Researcher: The target is a VOC domain-containing protein from an Acidimicrobiia bacterium.

Target sequence: MAAPVVHVEVRGLDEGALAAFYRDIFGWERNESLSIGSYSVAEIGAGDLTAATGPVPDWSARSVTFYIQVDDIEETLQRIEAAGGARVMPRTVGPDFGSKHILVFTKFVDPAGNVVGLVETPRS

Starting minibinder: MSRKERILSELFRDLEKIGVGNKEATFDAIWDLLMEDAVGGEVPIEDTREIVKSSIRRKLPPEKAEKAVKSLDRFFDQAEEVIEERREELRRR

Predicted complex (target, then binder):
């Protein structure tokens, strides 16, 4: 079965204006339990997908990426590396103070130079 | 030539001399990732440095790997210098 995309991320210099743009046009309403500071997260689609707007440092301009859910990040990174992609960070436990929102993620570079994220399937 | 282009050209020149395959897209993306996540981000530059060096050591014979690692350390030192310069500018605001 194909691994699903579960999170998309749009980042820019004026993250407040960016959040308002996606909220006003596409209905990306900030979910306070999933959001941290100026990183605004909305539940979208049929509830299986989240979309975020957020900041970049002022020497950057913009970023769009997406996160694919996999069962085992380390195993997936090995396959990515063998297929011409590159590891760029370790498997990382993200900040999450909610009980069910412990985020385990990483990023990789595909053979064309796109930075793409991985999120590990939650465990109970 | 931008500072990014100059730093990347130096890296690629060094890697070519030791026979490492063309990694232009990969390191262009790594530079952008480092700059994007530099302040308050989730990707500490030291973690990226070590994982990239580990990957090159797995792929190359030891003699070539050590030459590549020296060039990679220079690349990351230069990126860190750019990041520190930008952090100083933010602190003056």
């Amino acid at each position: 079965m194909a691994a699903p995309v579960v999170h998309v991320e749009v980042r820019g210099l004026d993250e407040g204006a960016l959040a308002a743009f996606y909220r006003d046009i596409f209905g990306w309403e900030r979910n306070e339990s999933l959001s941290i500071g100026s990183y605004s997260v909305a539940e979208i689609g049929a509830g299986d997908l989240t979309a975020a707007t957020g900041p970049v440092p002022d020497w950057s301009a913009r970023s769009v990426t997406f996160y694919i859910q996999v069962d085992d990040i380390e195993e997936t990174l090995q396959r990515i590396e063998a297929a011409g992609g590159a590891r760029v960070m370790p498997r990382t436990v993200g900040p999450d103070f909610g009980s069910k929102h412990i985020l385990v993620f990483t990023k990789f570079v595909d053979p064309a130079g796109n930075v793409v994220g991985l999120v590990e399937t939650p465990r109970s | 030539m931008s500072r990014k282009e100059r730093i990347l050209s130096e890296l690629f020149r060094d890697l070519e001399k030791i026979g490492v395959g063309n990694k232009e897209a990969t390191f262009d993306a790594i530079w952008d990732l480092l700059m994007e996540d530099a302040v308050g981000g989730e990707v500490p530059i030291e973690d990226t440095r070590e994982i990239v060096k580990s990957s090159i050591r797995r792929k190359l014979p030891p003699e070539k790997a050590e030459k590549a690692v020296k060039s990679l350390d220079r690349f990351f030192d230069q990126a860190e210098e750019v990041i520190e310069e930008r952090r100083e500018e933010l602190r003056r605001r």

Modeller: All the structures and changes in binding here are predictions, not measurements.

Researcher: The binder's Arg93 sits in a loop and forms a salt bridge with target Asp58. If you tried Arg93 to Glu, what would you anticipate?

Modeller: A decline in predicted binding. Glu93 makes no lasting contact, probably because a negative side chain cannot pair with the aspartate.

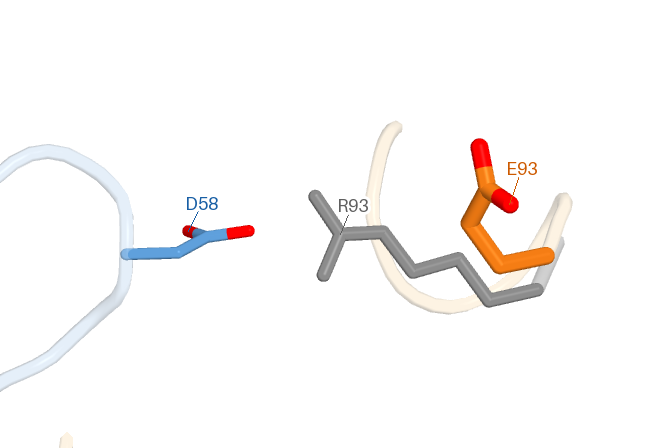
Arg93 to Glu near target Asp58, with the old side chain gray, the new one orange and target residues blue. Each close-up shows one of several predicted models, with close polar atoms joined by dashes; only those that persist from model to model count as bonds in the text.

Researcher: Loop residue Pro44 has no stable contact with the target. With Pro44 to Glu, does the binder become less sticky?

Modeller: No, it is predicted to become stickier, making this the best design so far. Glu44 has no stable contact either. Binder Glu36 gains a hydrogen bond to target Ser60 and binder Ala38 leaves target Trp59, but neither clearly explains the gain.

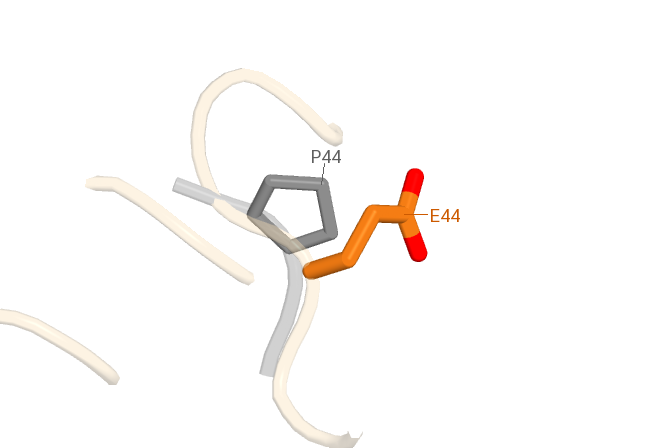
Pro44 to Glu, with no target residue near enough to draw.

Researcher: Ala29, in helix 2, rests against target Val109 and Gly113. Does Ala29 to Val reduce binding?

Modeller: Yes, predicted binding falls sharply. The binder can no longer be placed reliably on the target, which suggests there is too little room for a branched side chain.

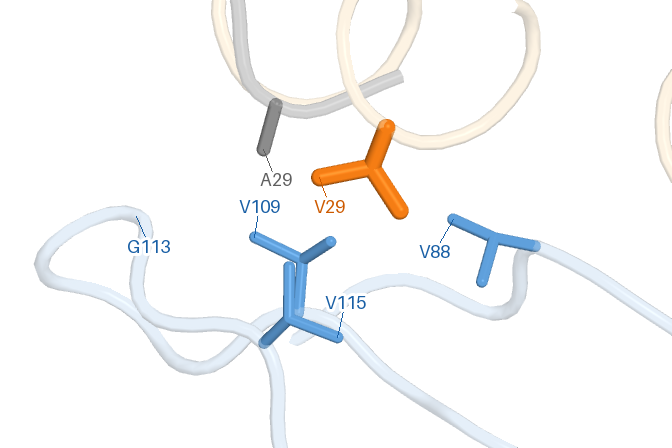
Ala29 to Val beside target Val88, Val109, Gly113 and Val115.

Researcher: Ser55, in helix 3, hydrogen-bonds to target Glu81. Should Ser55 to Asn be considered a gain-of-binding variant?

Modeller: No, the computed loss is large. Asn55 only grazes Glu81. Although some contacts form elsewhere, binder Glu36, Asp37 and Ile51 lose their links to target Ser60, Arg11 and Val88, respectively, so the cost may be spread across the interface.

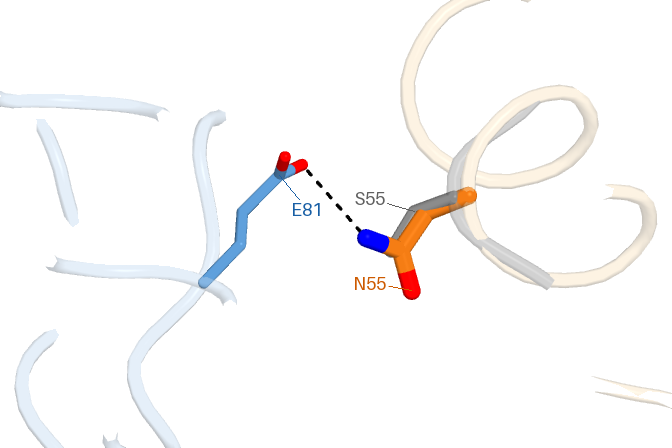
Ser55 to Asn beside target Glu81.

Researcher: What would you anticipate from Ser55 to His, replacing the same partner of target Glu81?

Modeller: A decline in modelled binding. His55 hardly reaches Glu81, and its ring probably offers nothing to replace serine's hydrogen bond.

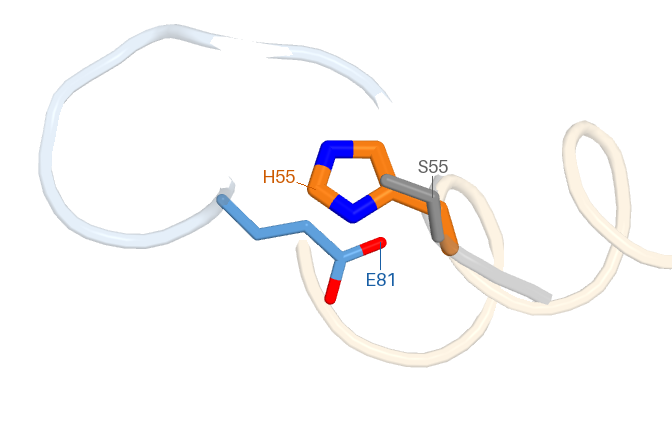
Ser55 to His beside target Glu81.

Researcher: Arg86, in helix 4, lies against target Trp59, while binder Arg93 pairs with target Asp58. With Arg86 to Phe and Arg93 to Tyr, is the binder less sticky?

Modeller: Yes, far less in the prediction. Phe86 meets target Pro57 and Asp58, Tyr93 has no steady partner, and the binder shifts, losing polar links to target Trp59, Ser60 and Arg11. Removing both positive charges near Asp58 may hurt, but neither substitution can be singled out.

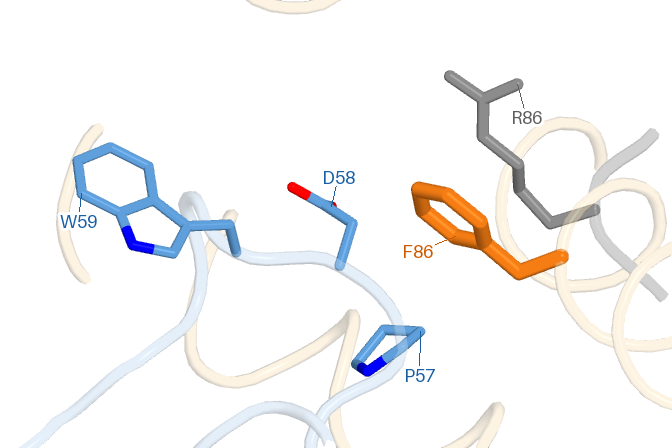
Arg86 to Phe with target Pro57, Asp58 and Trp59.

Researcher: Glu36, in helix 2, hydrogen-bonds to target Ser60. Does Glu36 to Asp reduce binding when combined with Arg93 to Gln, at the salt bridge to target Asp58?

Modeller: Yes, it is predicted to. Asp36 keeps the hydrogen bond and pairs with target Arg11, while Gln93 only brushes Asp58. The lost bridge is a plausible cause, as with Arg93 to Glu, though this variant does not isolate it.

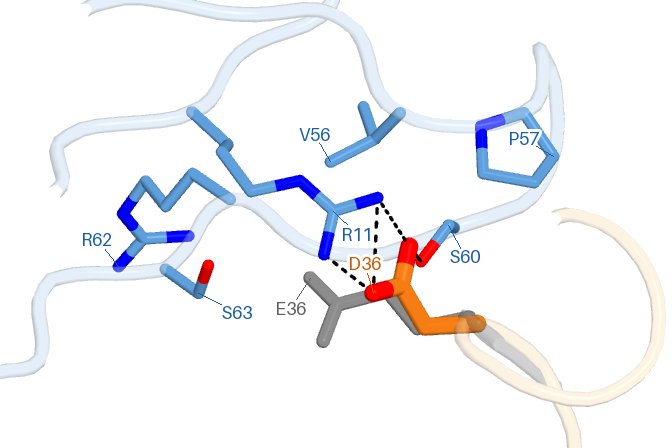
Glu36 to Asp among target residues including Arg11, Ser60 and Ser63.

Researcher: Ile51, in helix 3, covers target Arg87, Val88, Met89 and Pro90. Is Ile51 to Leu a gain-of-binding variant?

Modeller: No, computed binding is about neutral, and Ile51 stays. Leucine covers only Val88 and Met89, but its similar hydrophobic bulk seems sufficient.

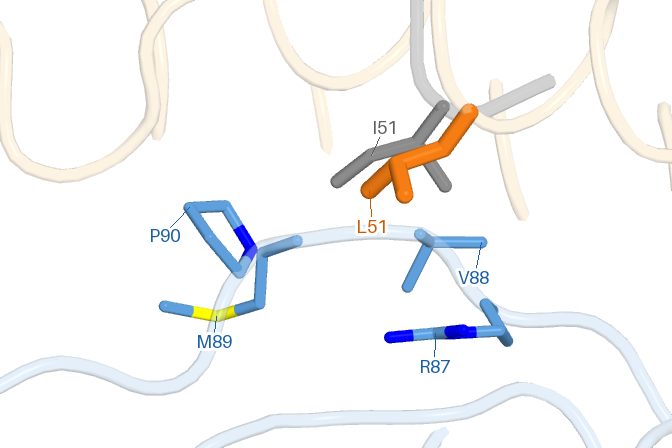
Ile51 to Leu against target Arg87, Val88, Met89 and Pro90.

Researcher: Leu33, in helix 2, touches target Val88. What outcome would you anticipate for Leu33 to Phe?

Modeller: An improvement in predicted binding, so Phe33 joins Glu44 in the best design so far. The ring reaches target Val88, Met89, Lys107 and Val115, although binder Ile51 loses touch with Val88. It probably covers this largely nonpolar patch more fully than leucine does.

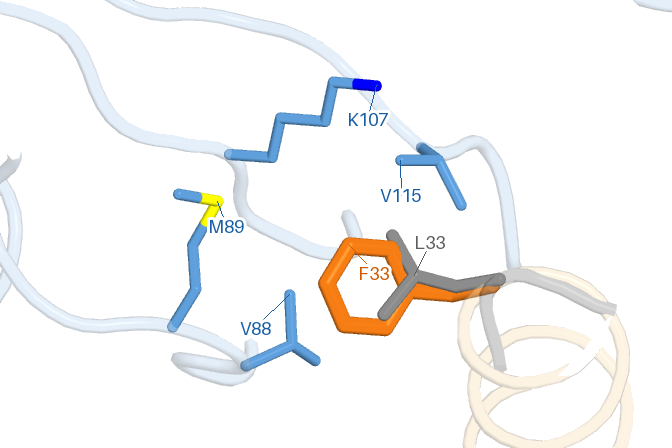
Leu33 to Phe with target Val88, Met89, Lys107 and Val115.

Researcher: Binder Glu36 now has a salt bridge to target Arg11, and both touches and hydrogen-bonds to target Ser60. Does Glu36 to Tyr make the binder less sticky?

Modeller: Yes, less sticky as modelled. Tyr36 leans on target Arg11, Pro55 and Val56, and binder Met35 loses its backbone hydrogen bond to target Trp59. The bulky ring may unsettle the local fit.

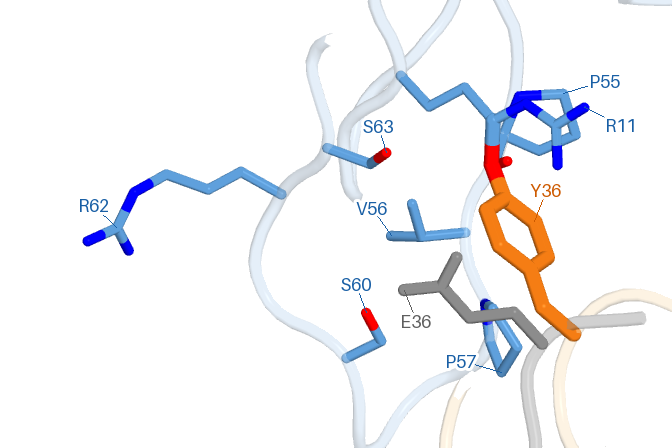
Glu36 to Tyr among target residues including Arg11, Pro55, Val56 and Ser60.

Researcher: In helix 2, Ala29 contacts target Val109 and Gly113, and Asp37 forms salt bridges with target Arg11 and Lys107. Does Ala29 to Gly with Asp37 to Tyr reduce binding?

Modeller: No, predicted binding increases greatly, and both enter the best design so far. Gly29 just skims target Val109, Gly113 and Val115, while Tyr37 lies against Arg11 and Lys107 and hydrogen-bonds to both. Binder Ala25 reaches target Ala112, binder Glu36 switches its hydrogen bond from target Ser60 to Ser63, and contacts with target Trp59 are lost. Tyrosine may suit those long basic side chains by offering a flat surface alongside polar bonding, and glycine may let the helix settle closer, but their contributions cannot be separated.

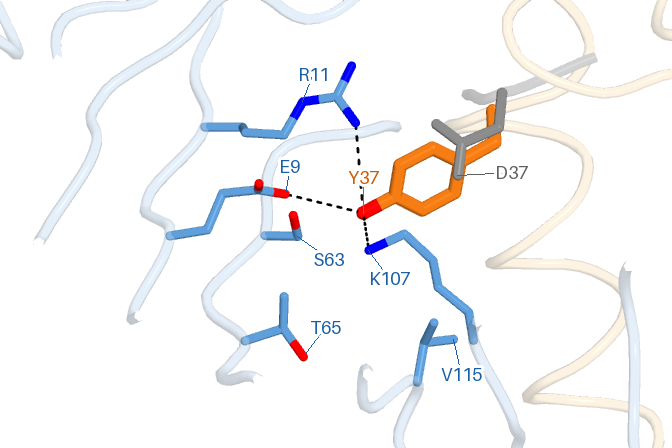
Asp37 to Tyr among target residues including Arg11 and Lys107.

Researcher: In this design, Ile51 again spans target Arg87 through Pro90. Should Ile51 to Leu count as a gain here?

Modeller: No, expected binding is about the same, so Ile51 remains. Leucine keeps those contacts, as its similar size would suggest. Binder Ser55 loses its hydrogen bond to target Glu81, so that bond appears dispensable here.

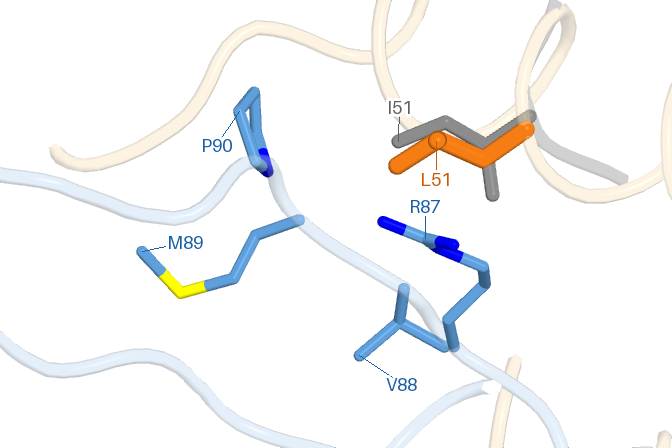
Ile51 to Leu beside target Arg87, Val88, Met89 and Pro90.

Researcher: Binder Glu36 now rests on target Arg11 and Ala61, with a salt bridge to Arg11 and a hydrogen bond to target Ser63. What would you anticipate from Glu36 to Gln?

Modeller: Essentially no predicted change, and Glu36 stays. Gln36 only brushes target Ala61, Arg62, Ser63 and Val115, and binder Tyr37 loses its hydrogen bond to Arg11. Glutamate's charge seems to bring little net benefit.

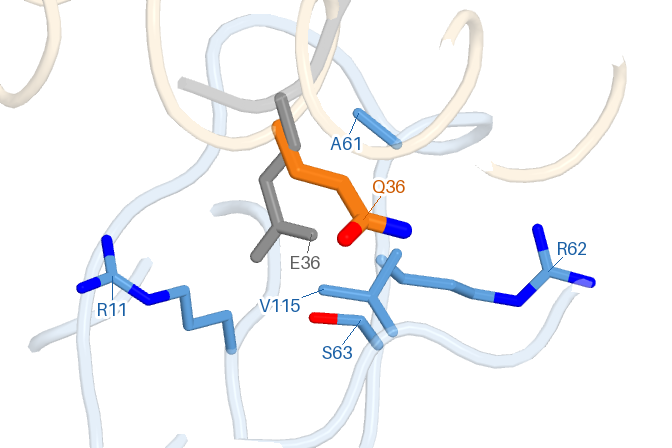
Glu36 to Gln with target Arg11, Ala61, Arg62, Ser63 and Val115.

Researcher: Binder Arg86 now forms a salt bridge with target Asp58. With Arg86 to Thr, does the binder become less sticky?

Modeller: Yes, according to the prediction. Thr86 sits against target Trp59, which also regains binder Met35 and Leu90, but packing on target Arg11 and Pro57 is reduced. A short, neutral side chain probably cannot make up for the charge pair.

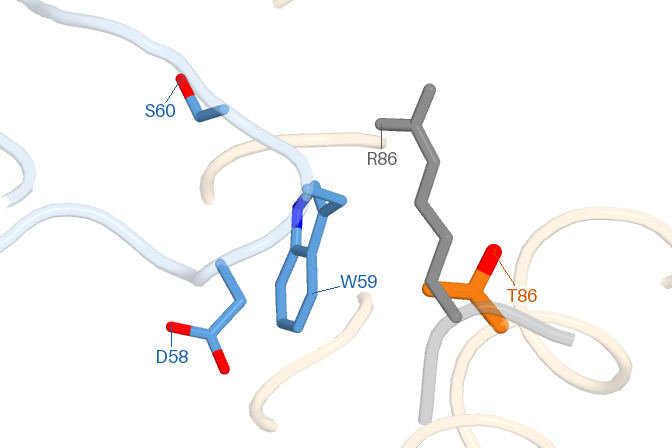
Arg86 to Thr with target Asp58, Trp59 and Ser60.

Researcher: Does Ser55 to Gln, at the binder's hydrogen bond to target Glu81, reduce binding?

Modeller: No, computed binding holds, though Ser55 is kept. Gln55 lies against target Glu81 and Ala86 and hydrogen-bonds to the backbone of target Gly85 and Arg87. Its reach may provide substitute bonds that Asn and His lack in the earlier design.

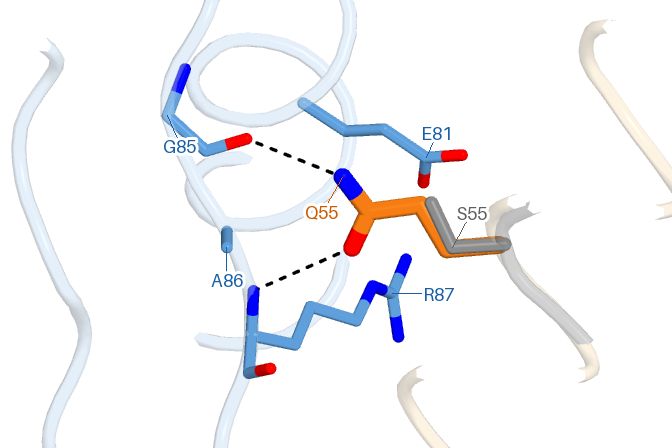
Ser55 to Gln with target Glu81, Gly85, Ala86 and Arg87.

Researcher: The binder's loop residue Gly40 has no lasting target contact, while Ile51 covers target Arg87 through Pro90. Is Gly40 to Asp with Ile51 to Ala a gain-of-binding variant?

Modeller: No, it loses predicted binding. Asp40 finds no steady partner, and Ala51 keeps only Arg87. Lost hydrophobic coverage is a likely reason, although contacts also move elsewhere and replacing the flexible glycine could contribute.

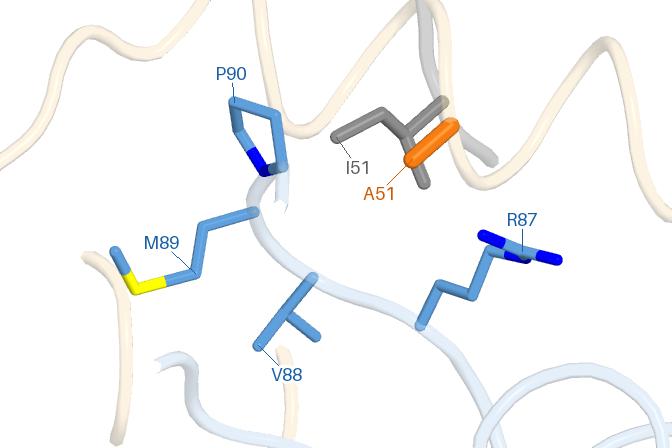
Ile51 to Ala with target Arg87, Val88, Met89 and Pro90.

Researcher: Binder Glu36 engages target Arg11, Ala61 and Ser63, and binder Arg86 pairs with target Asp58. What would you anticipate from Glu36 to Tyr with Arg86 to Met?

Modeller: A steep decline in predicted binding. No dependable bound arrangement emerges, so the new contacts are unknown. A bulky ring and a lost charge pair may compound each other.

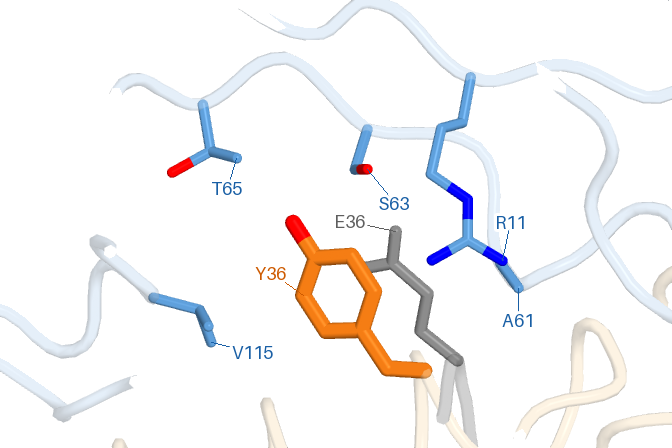
Glu36 to Tyr, overlaid on the earlier design's pose, with target Arg11, Ala61, Ser63, Thr65 and Val115.

Researcher: Starting from those same contacts with target Arg11, Ala61 and Ser63, does Glu36 to Ile make the binder less sticky?

Modeller: No, it is modelled as about equally sticky, and Glu36 stays. Ile36 lightly touches target Arg11, Pro57 and Ala61 through Ser63, while binder Tyr37 loses its hydrogen bond to Arg11. Avoiding a large ring seems to matter more here than polarity.

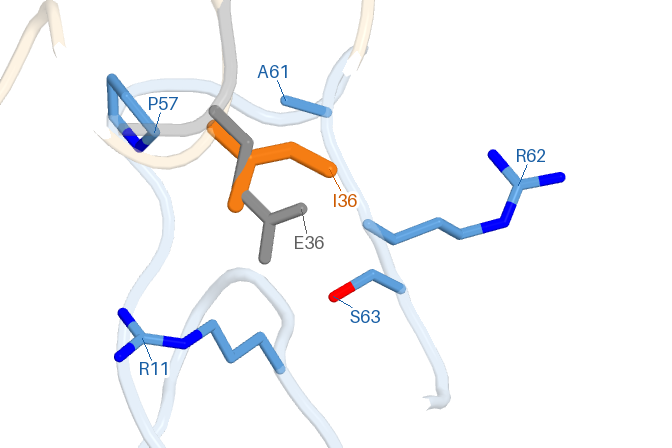
Glu36 to Ile with target Arg11, Pro57, Ala61, Arg62 and Ser63.

Researcher: Which design is best overall?

Modeller: The one carrying Ala29 to Gly, Leu33 to Phe, Asp37 to Tyr and Pro44 to Glu. It is predicted to bind far better than the start, with a confidently modelled interface.

Final sequence: MSRKERILSELFRDLEKIGVGNKEATFDGIWDFLMEYAVGGEVEIEDTREIVKSSIRRKLPPEKAEKAVKSLDRFFDQAEEVIEERREELRRR

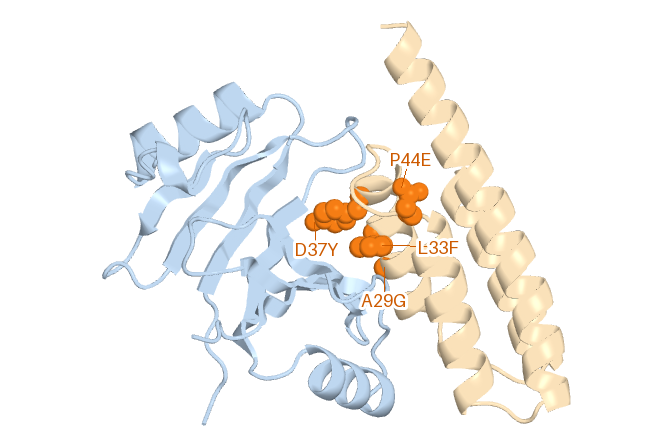
The final complex, with the target pale blue, the binder pale orange and side chains that differ from the start as orange spheres.

Researcher: What does this target want from a binder?

Modeller: The predictions favor aromatic residues on helix 2: Phe33 over target Val88, Met89, Lys107 and Val115, and Tyr37 against target Arg11 and Lys107, the tyrosine being supported only together with Gly29. On helix 3, they favor Ile or Leu at 51 over the target's Arg87 to Pro90 stretch, and Ser or Gln at 55 near target Glu81. They also favor arginine at binder positions 86 and 93, near target Asp58, and Glu44 for unclear reasons. Position 36 accepts Glu, Gln or Ile.

They disfavor Val at 29, Tyr at 36, Asn or His at 55, removal of either arginine, and Ala at 51 combined with Asp at 40.